Client: Here is the target, a hemerythrin domain-containing protein from Chitinophagaceae: MKRDEAIAPLSREHHSTLILAQLLKLHAPVYNGLPASVADKITYAREQFNSTIQHHFQQEENMLELTKGINTEMDTLAGEIKNEHRQLTALFNSLDTAADPEKTMDTLANMLQDHIRKEERVLFPLLQQHCTEDQLQQVHKLLH

And here is the starting minibinder, 63 residues long: QTEEERERKKKEMKEMKKELEEKWKKYKETKSKKTRDEFIDVWIELFEEFDGADEFLMRVPFQ

Modelled complex:
Amino acid sequence: MKRDEAIAPLSREHHSTLILAQLLKLHAPVYNGLPASVADKITYAREQFNSTIQHHFQQEENMLELTKGINTEMDTLAGEIKNEHRQLTALFNSLDTAADPEKTMDTLANMLQDHIRKEERVLFPLLQQHCTEDQLQQVHKLLH
Amino acid sequence: QTEEERERKKKEMKEMKKELEEKWKKYKETKSKKTRDEFIDVWIELFEEFDGADEFLMRVPFQ
């Protein structure tokens, strides 16, 4: 399904966030142009969170508020997404104090990938299918 | 899920991978926000529909 232009900015940010997730996986190979050491990966992950991902989560929650009440299935899913944002935020914030940072990085990577898959394969299609034209225009204004 | 449906999806994925390669080439030639976004948009569509997008993930069109 082609992504509606109203939501497209969020999907475009998912590409770079999935690259981060791949970098943080246990046994990730060295990628040209990306950090290789545990310490450098943690620095990079925190920079990505502070510069982009934290705001990305807030923008998604703002969108979910604009589209609240379409149906019970979507409202339940919105609650799951918000809860996952809290869990992911806690993992990002724990990276520099973790007792086992490589395990924490791998947990974050897998949770982040699963979270983004849910958004791209379930949430965003439901929003495109069920949002009114007026709701999509409000989302467009929010994200652009 | 029939063998015909499986083959149709496999061909569709192949065609999207070709489009992705073309968008990547265009981005490398121009390095513009427009061509970056066009590459990413095709990648996301492949990622939504198929598991095969991962082989192109680490193509990083930054800045």

Where does it sit?

Consultant: On a mostly helical face of the target, with a hydrophobic patch at L18 and I19, histidines H14 and H15, and arginines R12, R117 and R121. The binder's second helix supplies most contacts, helped by the following loop and third helix. All structures and binding effects here are computed, and none is tested experimentally.

Client: Do F to M at position 39 and E to R at position 45 favour or disfavour binding?

Consultant: They favour it in the prediction, and this candidate becomes the current lead. Both lie in the second helix. M39 gives up a faint touch on target H15, while R45 newly brushes target M1. Elsewhere, the binder's I44 gains packing against target E120 and its F47 hydrogen-bonds to R117 through the backbone, though its E48 loses a salt bridge to R3. The benefit may be indirect, and neither mutation can be credited alone.

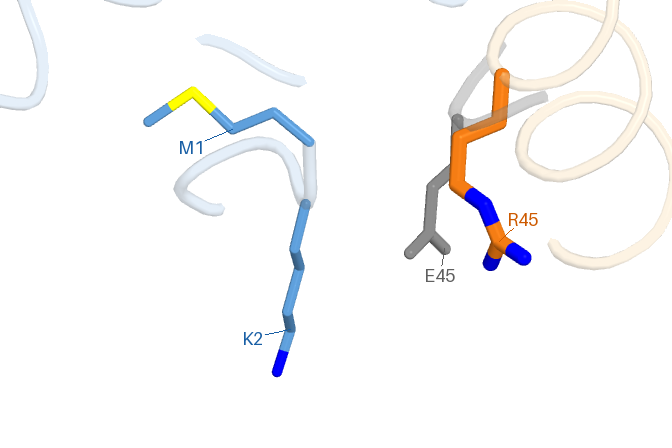
E to R at position 45 near target M1 and K2, with the old side chain gray, the new one orange and target residues blue. Only one of the repeated predictions is pictured each time, with dashes for its possible hydrogen bonds; the text follows the consensus of the predictions, so the two can differ.

Client: Is it neutral to change W to Y at position 43, E to D at position 48 and D to N at position 51?

Consultant: No, it's predicted to be very detrimental. W43 rests on target H15 and L18, but the smaller tyrosine keeps only H15. D48 trades packing on target E120 and R121 for a salt bridge to R3. In the loop, N51 keeps a hydrogen bond to target R121, but without a charge it loses the salt bridges to R117 and R121. Any of these could contribute.

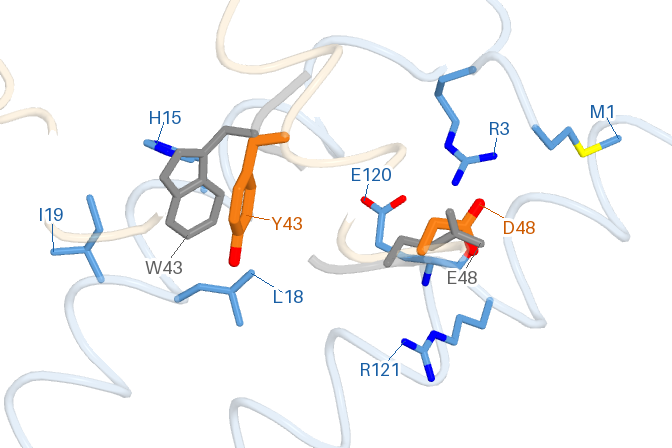
E to D at position 48 and W to Y at position 43, with target R3, H15, L18, E120 and R121.

Client: Do D to A at position 37 and I to L at position 44 give stronger binding than the current lead?

Consultant: No, predicted binding weakens. A37 still touches target R12 but cannot form a salt bridge with it. L44 keeps target H14 and H15 and exchanges E120 for R12. Lost charge pairing or the differently branched side chain may be responsible.

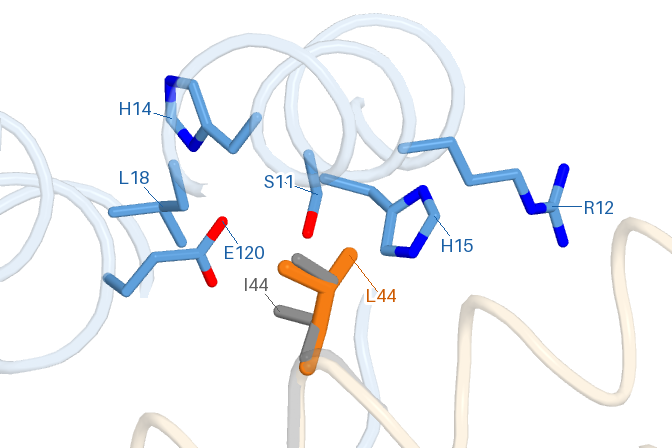
I to L at position 44, with target R12, H14, H15 and E120.

Client: Is binding preserved with E to L at position 12, D to N at position 37 and E to K at position 49?

Consultant: No, it's sharply reduced in the model. Binder position 12, in the first helix, makes no lasting contact either way. N37 loses the salt bridge to target R12, and K49 loses a hydrogen bond to the backbone of target M1. The binder also becomes more positive, which probably suits this arginine-rich site poorly.

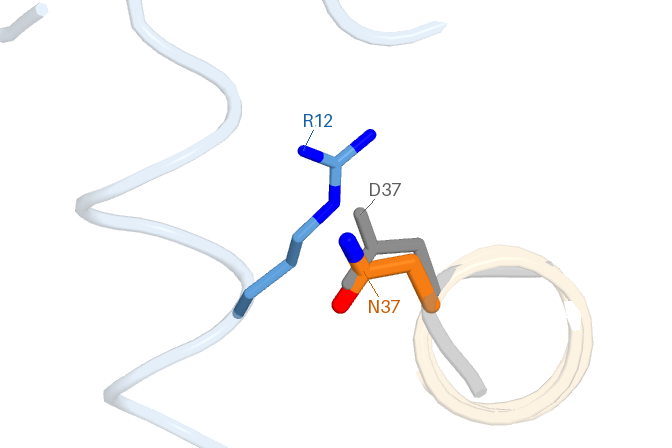
D to N at position 37 beside target R12.

Client: Do D to N at position 41 and F to L at position 62 strengthen binding?

Consultant: No, predicted binding gets much weaker. The salt bridge from D41 to target R12 becomes a hydrogen bond to an uncharged amide. Near the binder's tail, F62 grazes target H15 and I19, and leucine grazes only H15. I suspect the lost charge, though the two effects aren't separated.

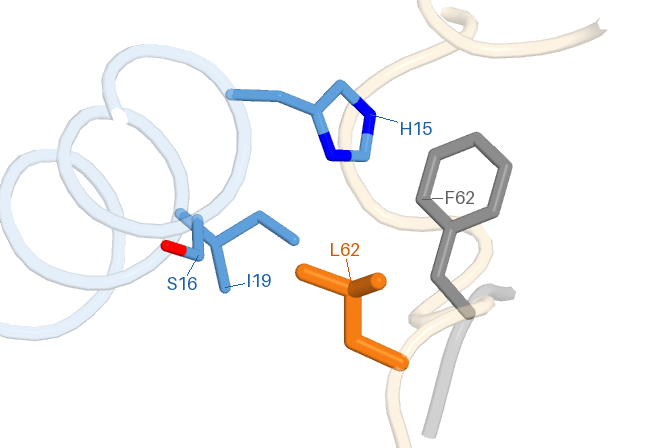
F to L at position 62, with target H15, S16 and I19.

Client: How do E to R at position 48, F to W at position 50 and D to N at position 54 affect binding?

Consultant: The model says they disfavour it. R48 gains a salt bridge to target E120 but loses its hydrogen bond to M1. W50, in the loop, is marginal to the interface, like the phenylalanine it replaces. In the third helix, N54 keeps a hydrogen bond to target Q22 and adds contact with L18, but loses the salt bridge to R117. The gains apparently don't offset the costs.

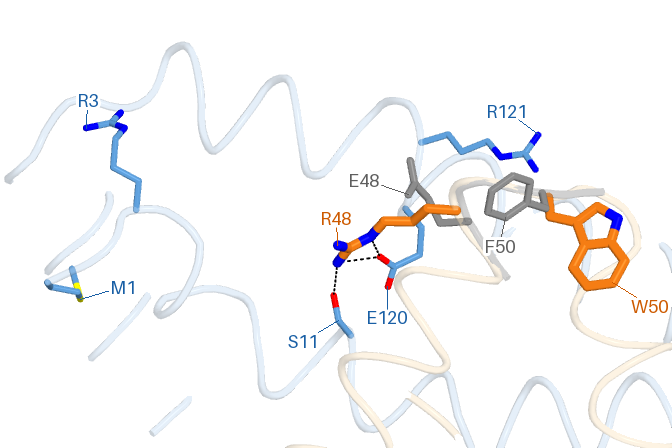
E to R at position 48 and F to W at position 50, with target M1, E120 and R121.

Client: Is F to W at position 50 with D to Y at position 54 a neutral change?

Consultant: No, the prediction is far worse. Y54 lies against target L18, Q22 and Q113, replacing the aspartate's polar bonds, and W50 only skims R121. The binder's I44 also slips off target H14 and H15, so the larger rings may disturb the fit. W50 appears in both of these weaker candidates, so position 54 can't take the blame alone.

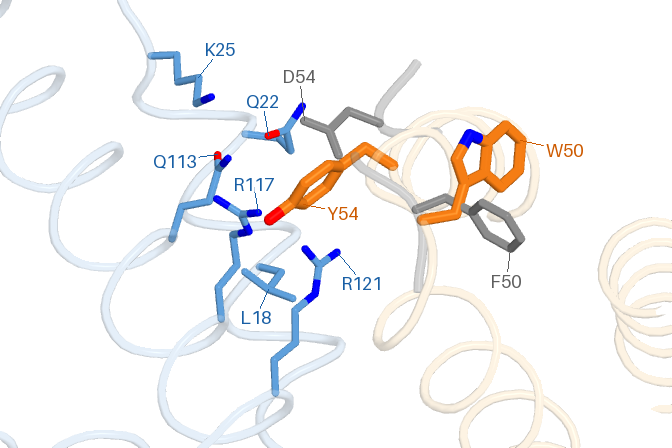
D to Y at position 54 and F to W at position 50, with target L18, Q22, Q113, R117 and R121.

Client: Do D to F at position 41 and I to Q at position 44 improve on the current lead's binding?

Consultant: No, predicted binding falls steeply, and the model finds no reliable placement for the binder. New contacts can't be read, but the mutations remove the acid paired with target R12 and make a hydrophobic side chain beside H14 and H15 polar. Both plausibly hurt.

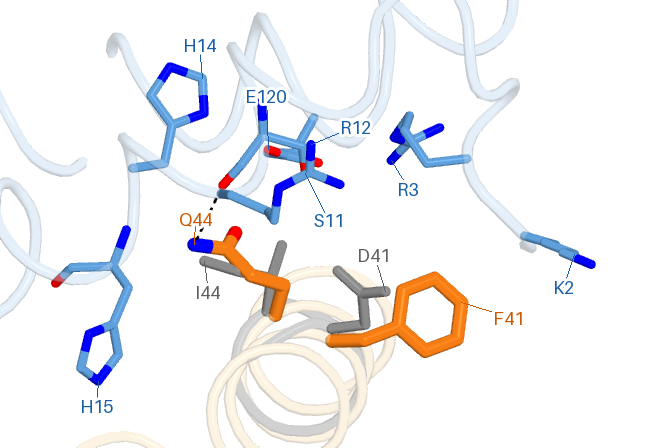
I to Q at position 44 and D to F at position 41, with target R12, H14, H15 and E120.

Client: Does binding hold up with M to F at position 39, D to M at position 54 and E to D at position 55?

Consultant: It's preserved and improved in the prediction, so this becomes the current lead. The restored F39 brushes target H15, and D55 lightly touches Q22. M54 gives up the hydrogen bond to target Q22 and the salt bridge to R117, and packs against L18 and Q22. A flexible hydrophobic chain may fit there better than tyrosine's rigid ring, although the accompanying mutations differ too.

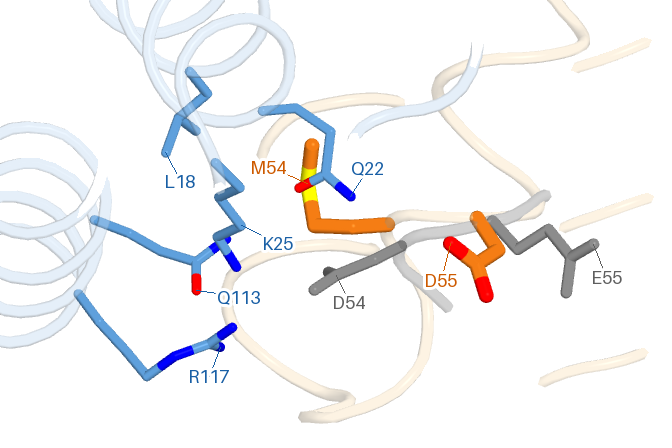
D to M at position 54 and E to D at position 55, with target L18, Q22 and R117.

Client: Do E to L at position 19 and W to F at position 43 tighten binding?

Consultant: No, predicted binding stays about the same, and the current lead stands. Binder position 19 is away from the interface. W43 now covers target H15, L18 and I19, whereas phenylalanine covers only H15. A new hydrogen bond from the binder's D55 to target Q22 may compensate.

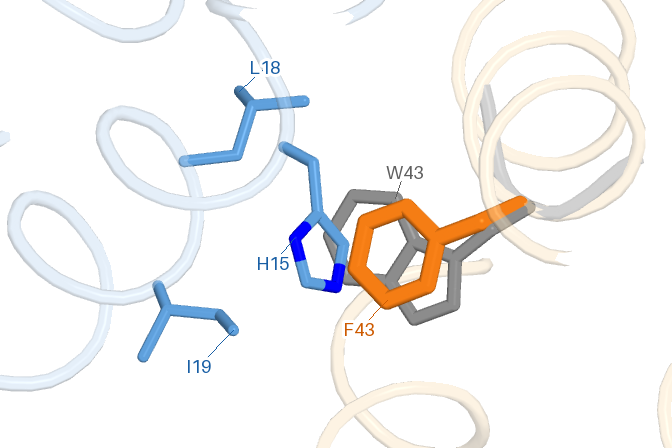
W to F at position 43, with target H15, L18 and I19.

Client: Do E to L at position 12 and D to H at position 37 help or hinder binding?

Consultant: Neither, by the prediction, so they aren't kept. The binder's L12 stays clear of the target. H37 loses the salt bridge to target R12 but still packs against it and forms a hydrogen bond, which A37 and N37 do not. That bond may be an adequate substitute.

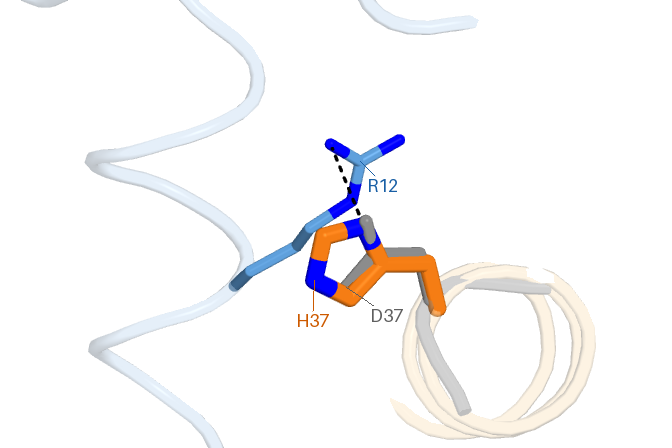
D to H at position 37 beside target R12.

Client: Are W to Q at position 43 and D to F at position 51 neutral for binding?

Consultant: No, they're predicted to be highly detrimental, leaving no trustworthy bound structure. Glutamine removes the broad ring over target H15, L18 and I19, and phenylalanine removes the charge paired with R117 and R121. Either loss could be enough.

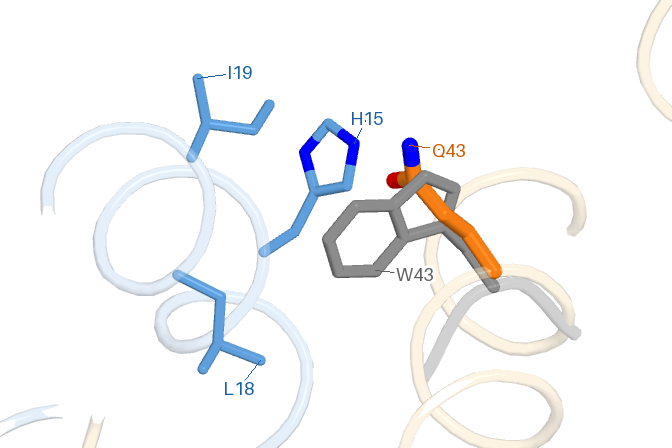
W to Q at position 43, overlaid on the earlier design's pose, with target H15, L18 and I19.

Client: Does stronger binding result from K to G at position 31 and W to Y at position 43?

Consultant: No, modelled binding is much weaker, and the placement is again uncertain. K31 has no steady hold on the target, but glycine could loosen its loop. Tyrosine features in another large drop, suggesting that its smaller ring and polar hydroxyl suit the hydrophobic patch poorly, though it never appears alone.

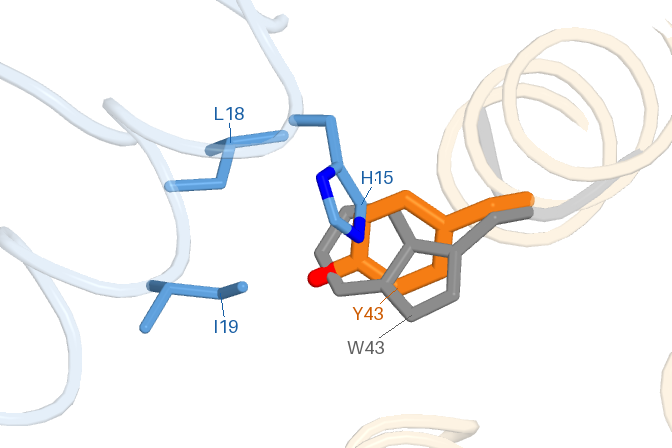
W to Y at position 43, overlaid on the earlier design's pose, with target H15, L18 and I19.

Client: Is binding retained with E to L at position 12, D to H at position 37 and W to F at position 43?

Consultant: No, it's predicted to drop greatly, although each mutation appears in a neutral candidate. L12 remains out of contact, H37 now loses its hold on target R12, and F43 reaches only target L18. Weakening two nearby anchors at once may be more than the second helix tolerates.

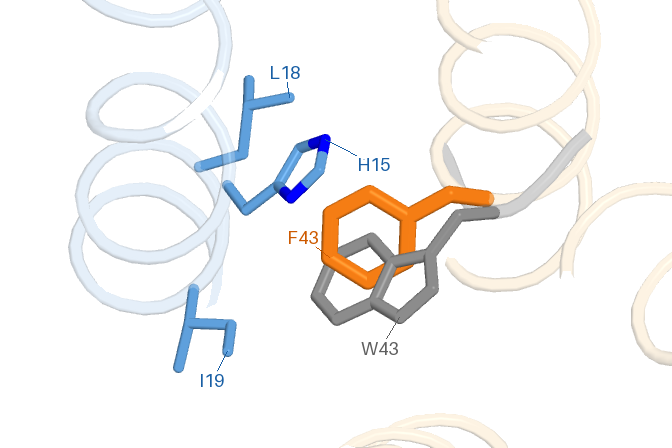
W to F at position 43, with the old binder overlaid on the new pose, beside target H15, L18 and I19.

Client: Do I to L at position 44, E to D at position 48 and F to L at position 62 strengthen binding?

Consultant: No, it gets weaker in the model. L44 keeps target H14 but loses H15 and E120, and L62 trades target I19 and L34 for Y31. D48 gains a salt bridge to target R121, which seemingly can't make up for the altered packing.

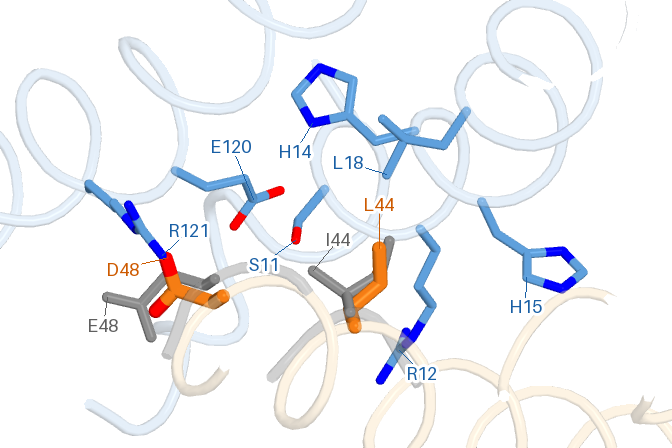
E to D at position 48 and I to L at position 44, with target H14, H15, E120 and R121.

Client: Is binding favoured by D to H at position 37 and R to E at position 45?

Consultant: It's neither favoured nor disfavoured in the prediction. H37 again replaces the salt bridge to target R12 with a hydrogen bond, and E45 just grazes target M1. R45 has no stable contact in the current lead, so its charge probably matters little here.

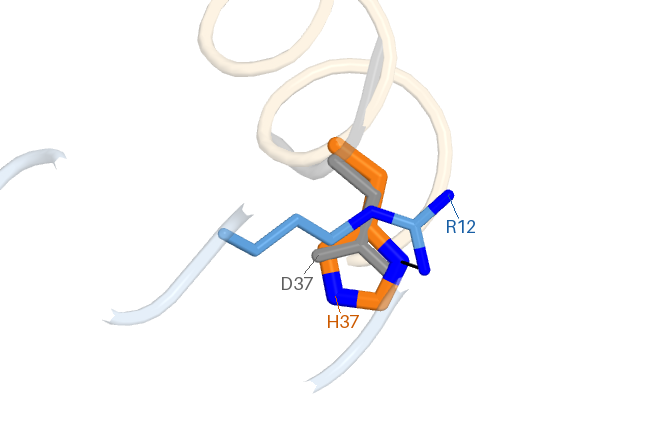
D to H at position 37 next to target R12.

Client: Is E to R at position 48 with D to S at position 55 neutral?

Consultant: Yes, it's predicted to be neutral. R48 keeps the backbone hydrogen bond to target R121 and trades packing there for a salt bridge to E120. S55 loses only a faint contact with target Q22. Position 48 seems to accept either charge, perhaps because it faces both an acid and a base.

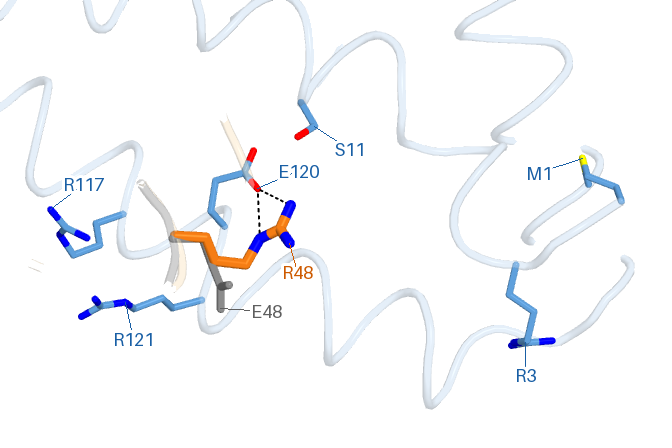
E to R at position 48, with target R117, E120 and R121.

Client: Do I to L at position 40 and M to I at position 58 make binding stronger?

Consultant: No, predicted binding matches the current lead, which stays. L40 still packs against target R12 and H15, and I58 against I19, Q22 and Y31. Similar hydrophobic side chains appear to do the same jobs.

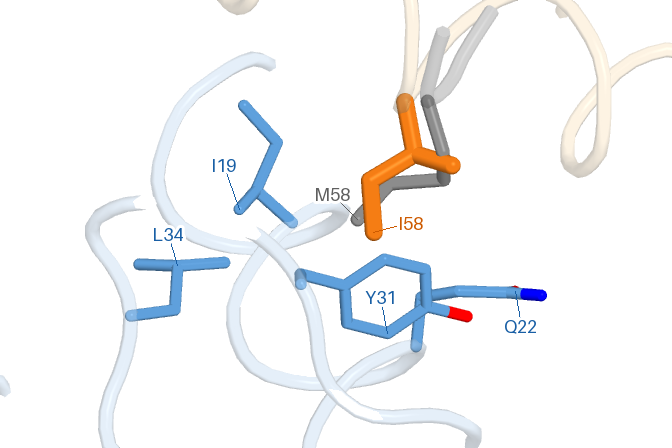
M to I at position 58, with target I19, Q22, Y31 and L34.

Client: Which design comes out best overall?

Consultant: The current lead, which has a confidently modelled interface and is predicted to bind better than the start. It carries E to R at position 45, D to M at position 54 and E to D at position 55: QTEEERERKKKEMKEMKKELEEKWKKYKETKSKKTRDEFIDVWIRLFEEFDGAMDFLMRVPFQ

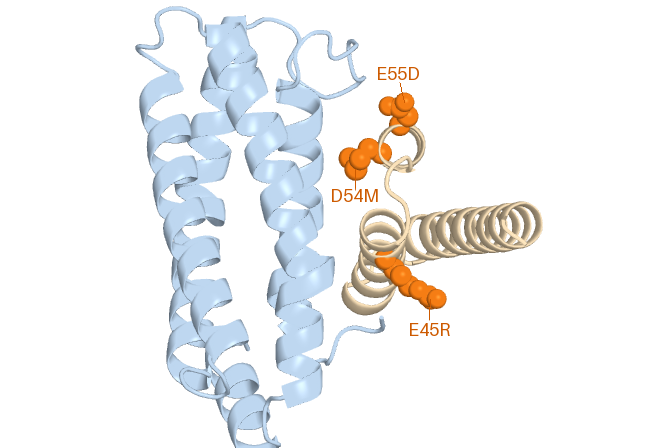
The final complex, with the target pale blue, the binder pale orange and side chains that differ from the start as orange spheres.

Client: So what does this target want from a binder?

Consultant: The predictions favour a hydrophobic centre flanked by acids, though the evidence comes from combined mutations. The centre has the binder's W43 over target H15, L18 and I19, its I44 against H14, H15 and E120, and its unvaried F47 against L18, Q113, I116 and R117. The binder's M54, M58 and F62 extend that cover toward target Q22, Y31 and L34. For the acids, the predictions favour D37 and D41 facing target R12, and D51 between target R117 and R121.

Positions 40 and 58 tolerate similar aliphatic residues, and 45 and 48 accept either charge. Histidine at 37 and phenylalanine at 43 each pass in some candidates but fare badly together. The predictions argue against removing the charge at 41 or 51, putting tyrosine or glutamine at 43, replacing I44 or F62, and pairing tryptophan at 50 with tyrosine at 54.